Reading the interface between a minibinder and a bacterial integrase

A tryptophan stood out on one helix of our target, a bacterial integrase, with a phenylalanine and a methionine beside it. Across this greasy patch, and the charged surface nearby, lay two helices of an 87-residue minibinder. Every structure and change in binding described here was computed, and none was measured at the bench.

The target sequence, possibly a single domain, was: MENWRWGRCESALRDYNDIDTYIKKIEEEIRVPYHEPDLNADIKGTRTDSDMMFDTMWTIQTHDAINQLRRKKQVITELLNECDDDTEIIIRELYLKKWPRFTLNGLVDQQIISCGRNKAIKLRRKFFEELDRELEIKTKVKL

The starting binder was: SDEREREYQLRRDLKLLEIIAQRADGVRSFINREMPGASEADLRRFVERVRDFLHRAAAGMSEAMRRAADREVEALRREVDRILANR

Computed backbone of the complex, before any changes:
């Protein structure tokens, strides 16, 4: 696996527990107002079709960013539910915890997982390869 | 511990800023591919909206993060200038 693909997967895993926070911030900071009161508004500055097109595209881009975050969360959640227990422990302890306490070798040496070092390396790599594939398929619109 | 917490918060703020900045680039790309007739006024208004959002997202962040937001706005302005120059 190329270094940039590994890095992308690692970044996605480290974001996983913060995805809902990012979605909330995007909704609060970049939401386009639905409407403004127009009770006594003059026609001055009447919006053109181009103005409405920009607002529509901005709304679409906001929705796409949120949807990409949701798909990323869903992909990681599904992979965690489908993988074996040793793999799940490896991913959660090394990448999902805010303050990781172990290395991969530490998980093996302290018997927190039931496999040896060579197997642990293969289990992590398999998860990353599957995550990379799923991210490529399910995140068609770039962030 | 306080240093680790500050480092974690900085990483989150940087990620949020990157996500918001990428939205602006996505709209710019879309406009260039699909709607080459957008007016200069519309493009400038779009940049100002992105600036406003980036500045709100960077509010309460460090001065370094606020400067990063300004750099993203400046990059977007340069892209708009380039688009208009090529018409």
């Amino acid at each position: 696996m190329e270094n940039w693909r590994w890095g992308r997967c690692e970044s996605a895993l480290r974001d996983y527990n913060d995805i809902d926070t990012y979605i909330k911030k995007i909704e609060e900071e970049i939401r386009v107002p639905y409407h403004e009161p127009d009770l006594n508004a003059d026609i001055k500055g009447t919006r053109t079709d181009s103005d409405m097109m920009f607002d529509t595209m901005w709304t679409i881009q906001t929705h796409d960013a949120i949807n990409q975050l949701r798909r990323k969360k869903q992909v990681i959640t599904e992979l965690l539910n489908e993988c074996d227990d040793d793999t799940e422990i490896i991913i959660r302890e090394l990448y999902l915890k805010k303050w990781p306490r172990f290395t991969l070798n530490g998980l093996v040496d302290q018997q927190i997982i039931s496999c040896g070092r060579n197997k642990a390396i293969k289990l992590r790599r398999k998860f990353f390869e599957e995550l990379d594939r799923e991210l490529e398929i399910k995140t068609k619109v770039k962030l | 511990s306080d240093e680790r917490e500050r480092e974690y918060q900085l990483r989150r703020d940087l990620k949020l800023l990157e996500i918001i900045a990428q939205r602006a680039d996505g709209v710019r790309s879309f406009i260039n591919r699909e709607m080459p007739g957008a007016s200069e006024a519309d493009l400038r208004r779009f940049v100002e909206r992105v600036r406003d959002f980036l500045h709100r997202a960077a509010a309460g962040m460090s001065e370094a993060m606020r400067r990063a937001a300004d750099r993203e706005v400046e990059a977007l302005r340069r892209e708009v200038d380039r688009i208009l120059a090529n018409r």

That tryptophan was W58, and its neighbors were F54 and M57. The binder's first helix ran from the target's K98 and W99 loop, past D15 and Y22, to this patch, which the second helix also covered. Each mutant was made from the best design so far, which I'll call the parent.

Once K15T was introduced, the binder was predicted to hold the target more loosely. In the parent, this first-helix lysine lay against target Y22 and formed a salt bridge with D15, despite the like charge of target K72 nearby. The mutant could not be placed reliably. Threonine, short and neutral, presumably gave up the bridge.

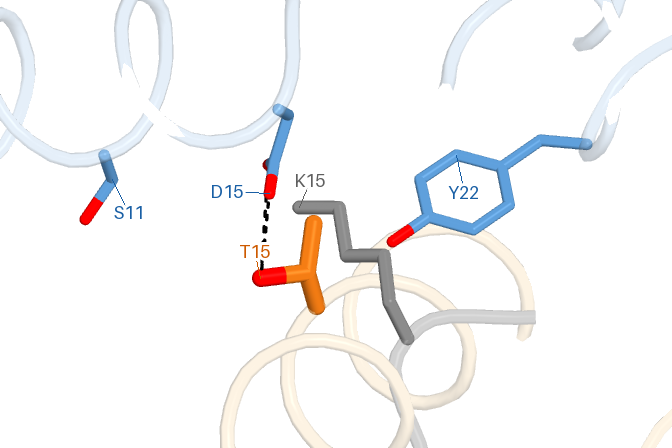
K15T is shown with the old side chain in gray, the new one in orange, and target S11, D15 and Y22 in blue. Only one of the repeated predictions is pictured each time, with dashes for its possible hydrogen bonds; only those that persist from model to model count as bonds in the text.

The K15H mutant was dropped, with weaker predicted binding. Its position on the target was also uncertain. Histidine offered a ring but little charge and less reach, so both replacements suggested that pairing with target D15 was worth the closeness of K72.

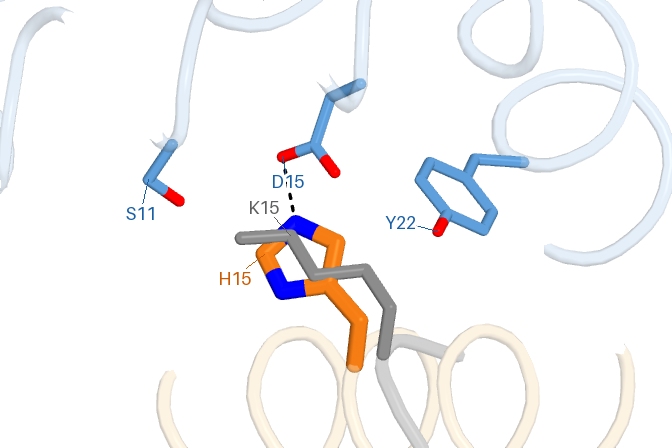
K15H is shown beside target S11, D15 and Y22.

With V27H, predicted affinity fell. Farther along the first helix, the valine had nestled against target M57, W58 and Q61. No dependable complex emerged with histidine, whose larger, polar ring probably suited that mostly greasy spot poorly.

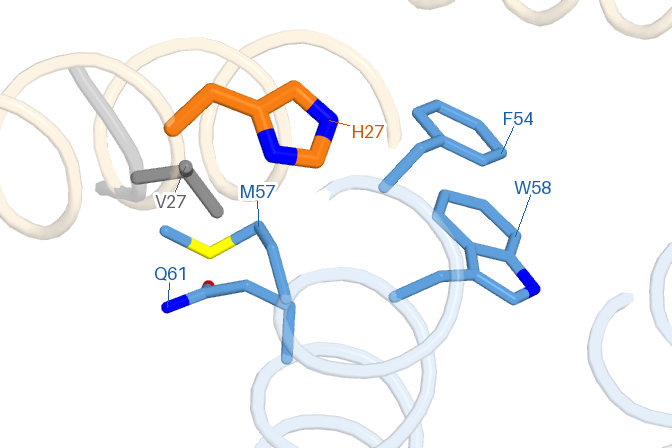
V27H is shown with target F54, M57, W58 and Q61.

For I19T, computed affinity was lower than the parent's. The isoleucine, midway along the first helix, had touched target L69, whereas the mutant had no clear docking arrangement. A smaller side chain bearing a hydroxyl was likely a poor partner for that leucine.

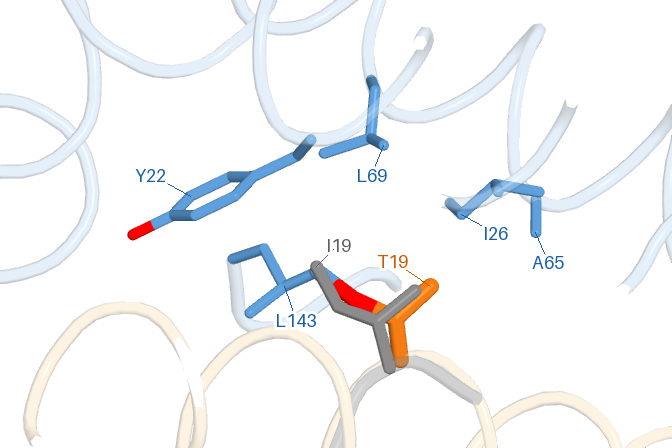
I19T is shown among target Y22, I26, A65 and L69.

Once I19L was in place, the binder was predicted to bind far more tightly, and this mutant became the parent. Leucine kept target L69 and also reached Y22 and I26. The whole binder shifted: its R23 gained a salt bridge to target E29, and its V50 and F53 met target F54. In exchange, binder R12 lost its packing against D18, and binder I20 and F53 left I30. The two isomers differ in where they branch, so shape apparently mattered, with leucine carrying its bulk farther from the backbone.

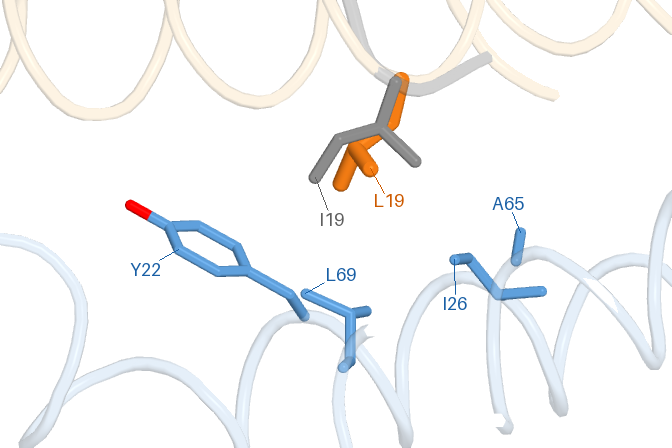
I19L is shown among target Y22, I26, A65 and L69.

The Y8R mutant was set aside, its predicted binding far worse. Early in the first helix, the tyrosine had hydrogen bonded to target D18 and rested against K98 and W99. With arginine, no convincing binding mode appeared. It might have paired with D18, but it removed the aromatic ring and probably brought positive charge close to K98.

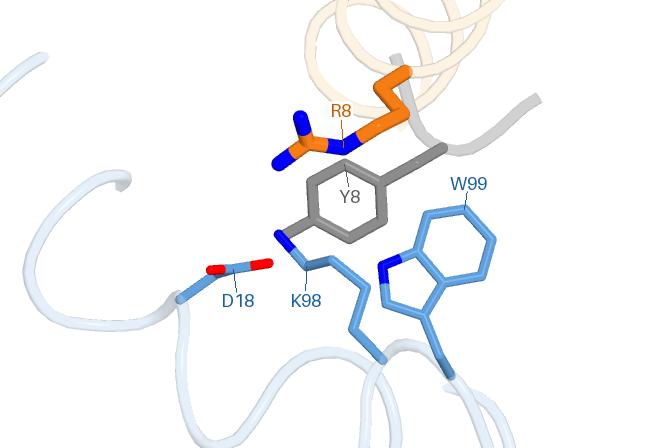
Y8R is shown with target D18, K98 and W99.

With L19V, modelled affinity fell sharply. The leucine had spanned target Y22, I26 and L69, and the mutant's placement was unresolved. Valine, like threonine and isoleucine, branches right beside the backbone, and it likely lacked the reach to fill this hollow.

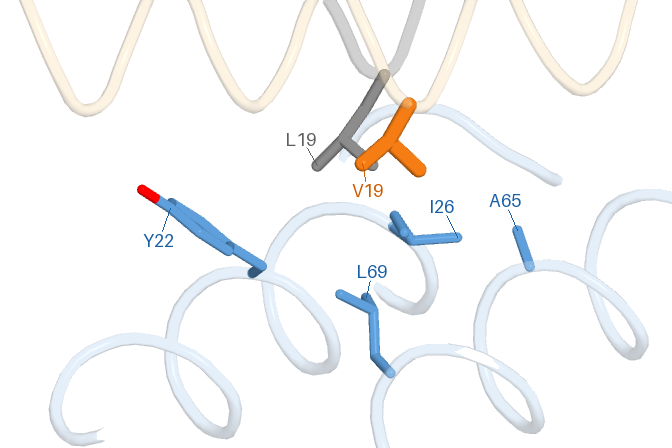
L19V is shown among target Y22, I26, A65 and L69.

For K15P, expected affinity was far below the parent's, and the complex was too uncertain to read. Proline could not replace the lysine's salt bridge to target D15. Lacking a backbone amide hydrogen, it may also have distorted the first helix.

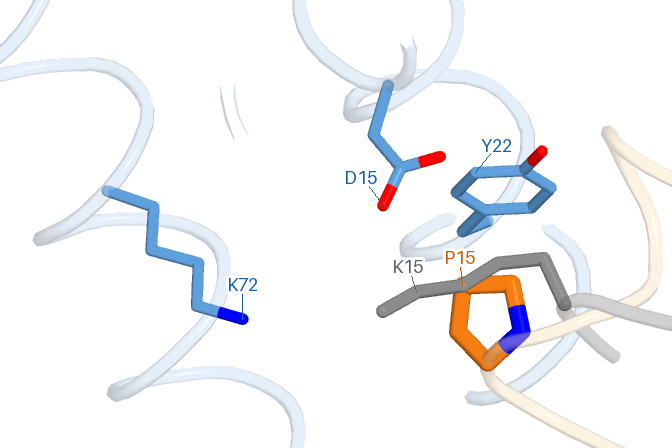
K15P is laid onto the parent's pose, near target D15, Y22 and K72.

Once R56P was made, the predicted grip loosened. In this parent, the second-helix arginine only grazed target V32, and proline made no lasting contact. So small a loss hardly explained the result; strain in the helix was a plausible cause.

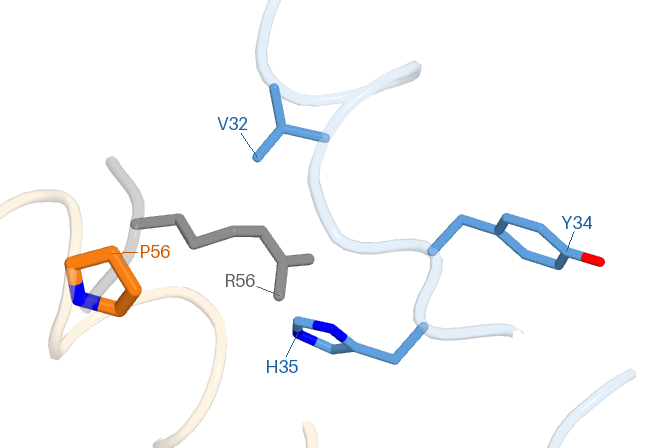
R56P is shown near target V32, Y34 and H35.

The F53Y mutant brought no clear gain or loss in predicted binding, so the parent kept phenylalanine. From the second helix, either ring leaned on target F54 and W58. The extra hydroxyl seemed to be tolerated without adding anything.

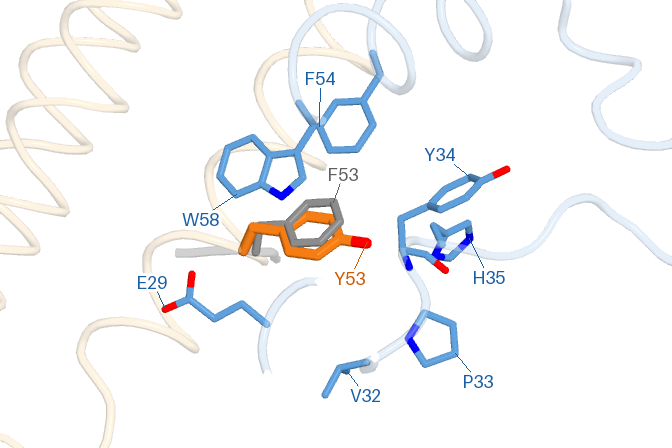
F53Y is shown with target residues including E29, F54 and W58.

With R4K, computed affinity dropped steeply. Near the binder's amino terminus, the arginine had lain against target W99, while the lysine mutant found no trustworthy fit. The charge was unchanged, which hinted that arginine's flat guanidinium group was what suited the tryptophan.

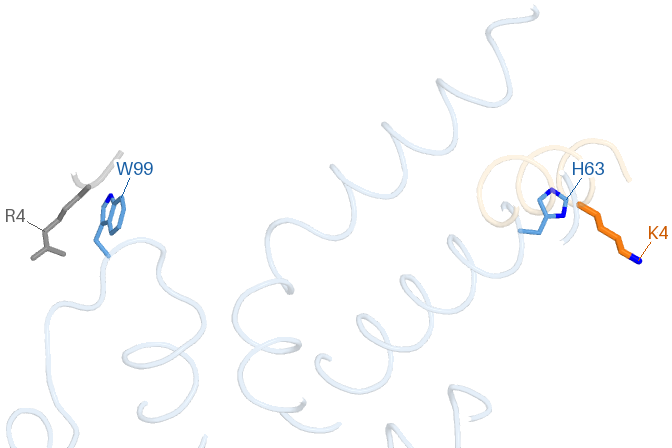
R4K is laid onto the parent's pose, with target H63 and W99.

For R49I, predicted affinity was much lower than the parent's. This second-helix arginine had formed salt bridges with target D51 and D55 while lying against F54. The mutant could not be positioned with confidence. Isoleucine was greasy enough for F54, but presumably had nothing to offer the aspartates.

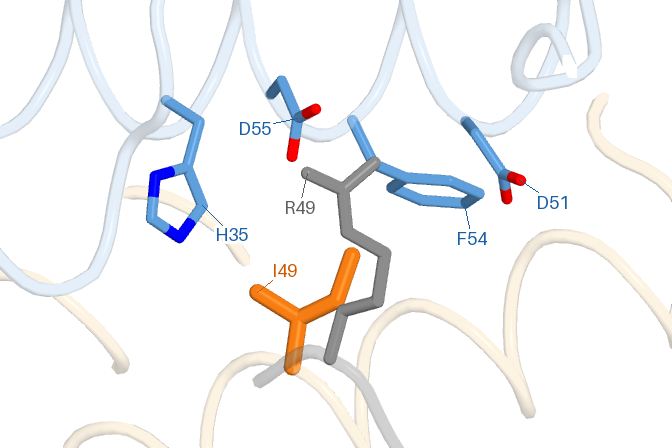
R49I is shown with target H35, D51, F54 and D55.

Once R4W was introduced, the binder was expected to bind far more loosely. The arginine's contact with target W99 gave way to an ill-defined complex. Since lysine had also fared badly, neither charge nor a flat surface alone seemed sufficient here, and arginine supplied both.

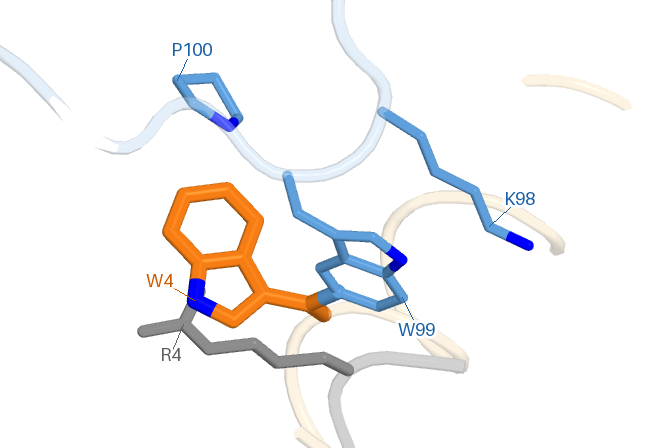
R4W is shown beside target K98, W99 and P100.

The R12G mutant was discarded, with much weaker modelled binding. The arginine had merely brushed target D18, T21 and Y22, yet the mutant had no reliable orientation. Those contacts did not account for the loss. Flexible glycine may have destabilized the helix between binder Y8 and K15.

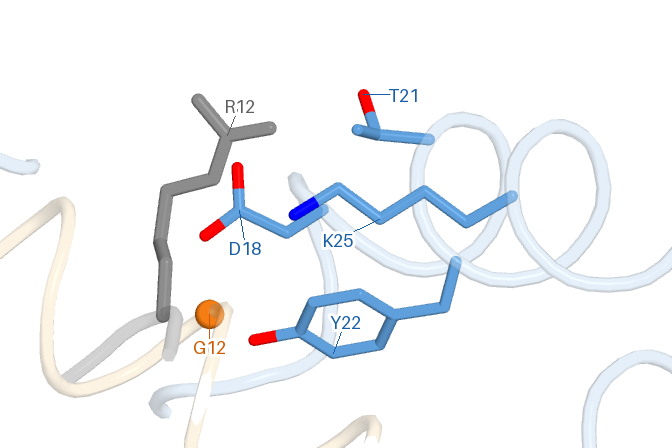
R12G is shown near target D18, T21, Y22 and K25.

With V50L, predicted affinity rose, and the mutation joined I19L in the parent. On the second helix, valine had reached only target F54, whereas leucine touched both F54 and W58. Its extra carbon probably let it fill the space beside those rings.

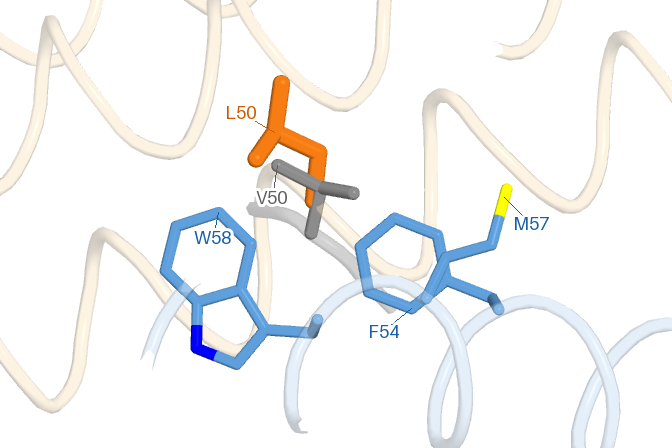
V50L is shown against target F54, M57 and W58.

For M61E, computed affinity was higher than the parent's, and the mutation was carried forward. The methionine, in a binder loop, had made no persistent contact. Glutamate lay against target K25 and formed a salt bridge with it, apparently adding a favorable charge pair at the rim of the interface.

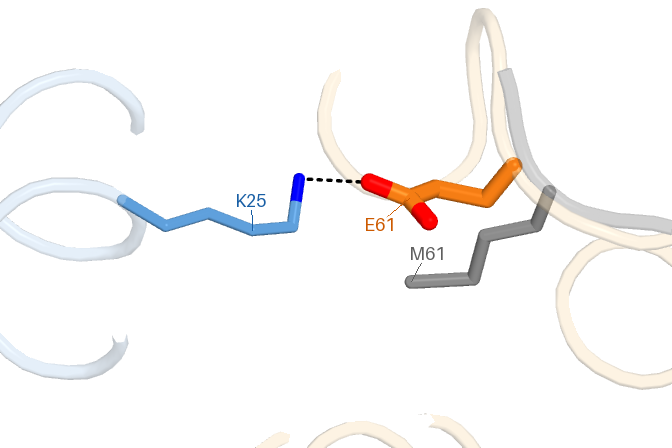
M61E is shown beside target K25.

The best design overall combined I19L, V50L and M61E. It had a confidently modelled interface and was predicted to bind far better than the starting design.

Its sequence was: SDEREREYQLRRDLKLLELIAQRADGVRSFINREMPGASEADLRRFVERLRDFLHRAAAGESEAMRRAADREVEALRREVDRILANR

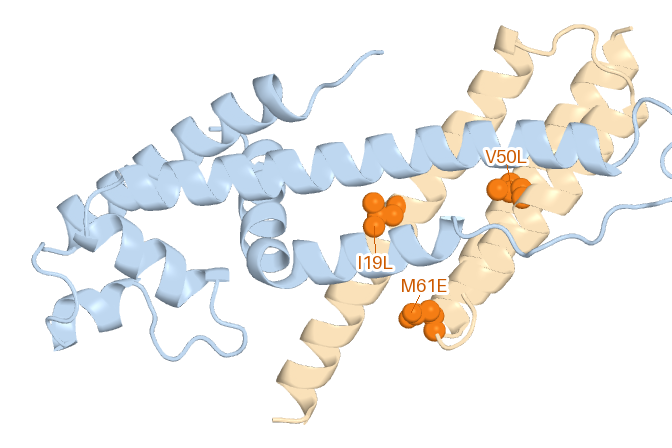
The whole final complex is shown with the target in pale blue, the binder in pale orange, and the side chains changed by I19L, V50L and M61E as orange spheres.

So what did this target want from a binder? At the center, the predictions favored well-fitted hydrophobic side chains: leucine at binder position 19 against target I26 and L69, leucine at 50 against F54 and W58, and valine at 27 beside M57 and W58. At binder position 53, phenylalanine and tyrosine served about equally.

Around that core, they favored matched polar partners. Binder K15 paired with target D15, binder R49 with the acidic patch at D51 and D55, and binder E61 with K25. Toward the target's loop, they preferred tyrosine at position 8 for D18 and K98, and arginine at 4 for W99.

They argued against short or polar side chains at 19, histidine at 27, the loss of the charges at 15 and 49, and proline or glycine within the helices, even where the original residue scarcely met the target. They also gave reason to test seemingly conservative swaps: exchanging isoleucine for leucine greatly raised predicted affinity, while exchanging arginine for lysine greatly lowered it.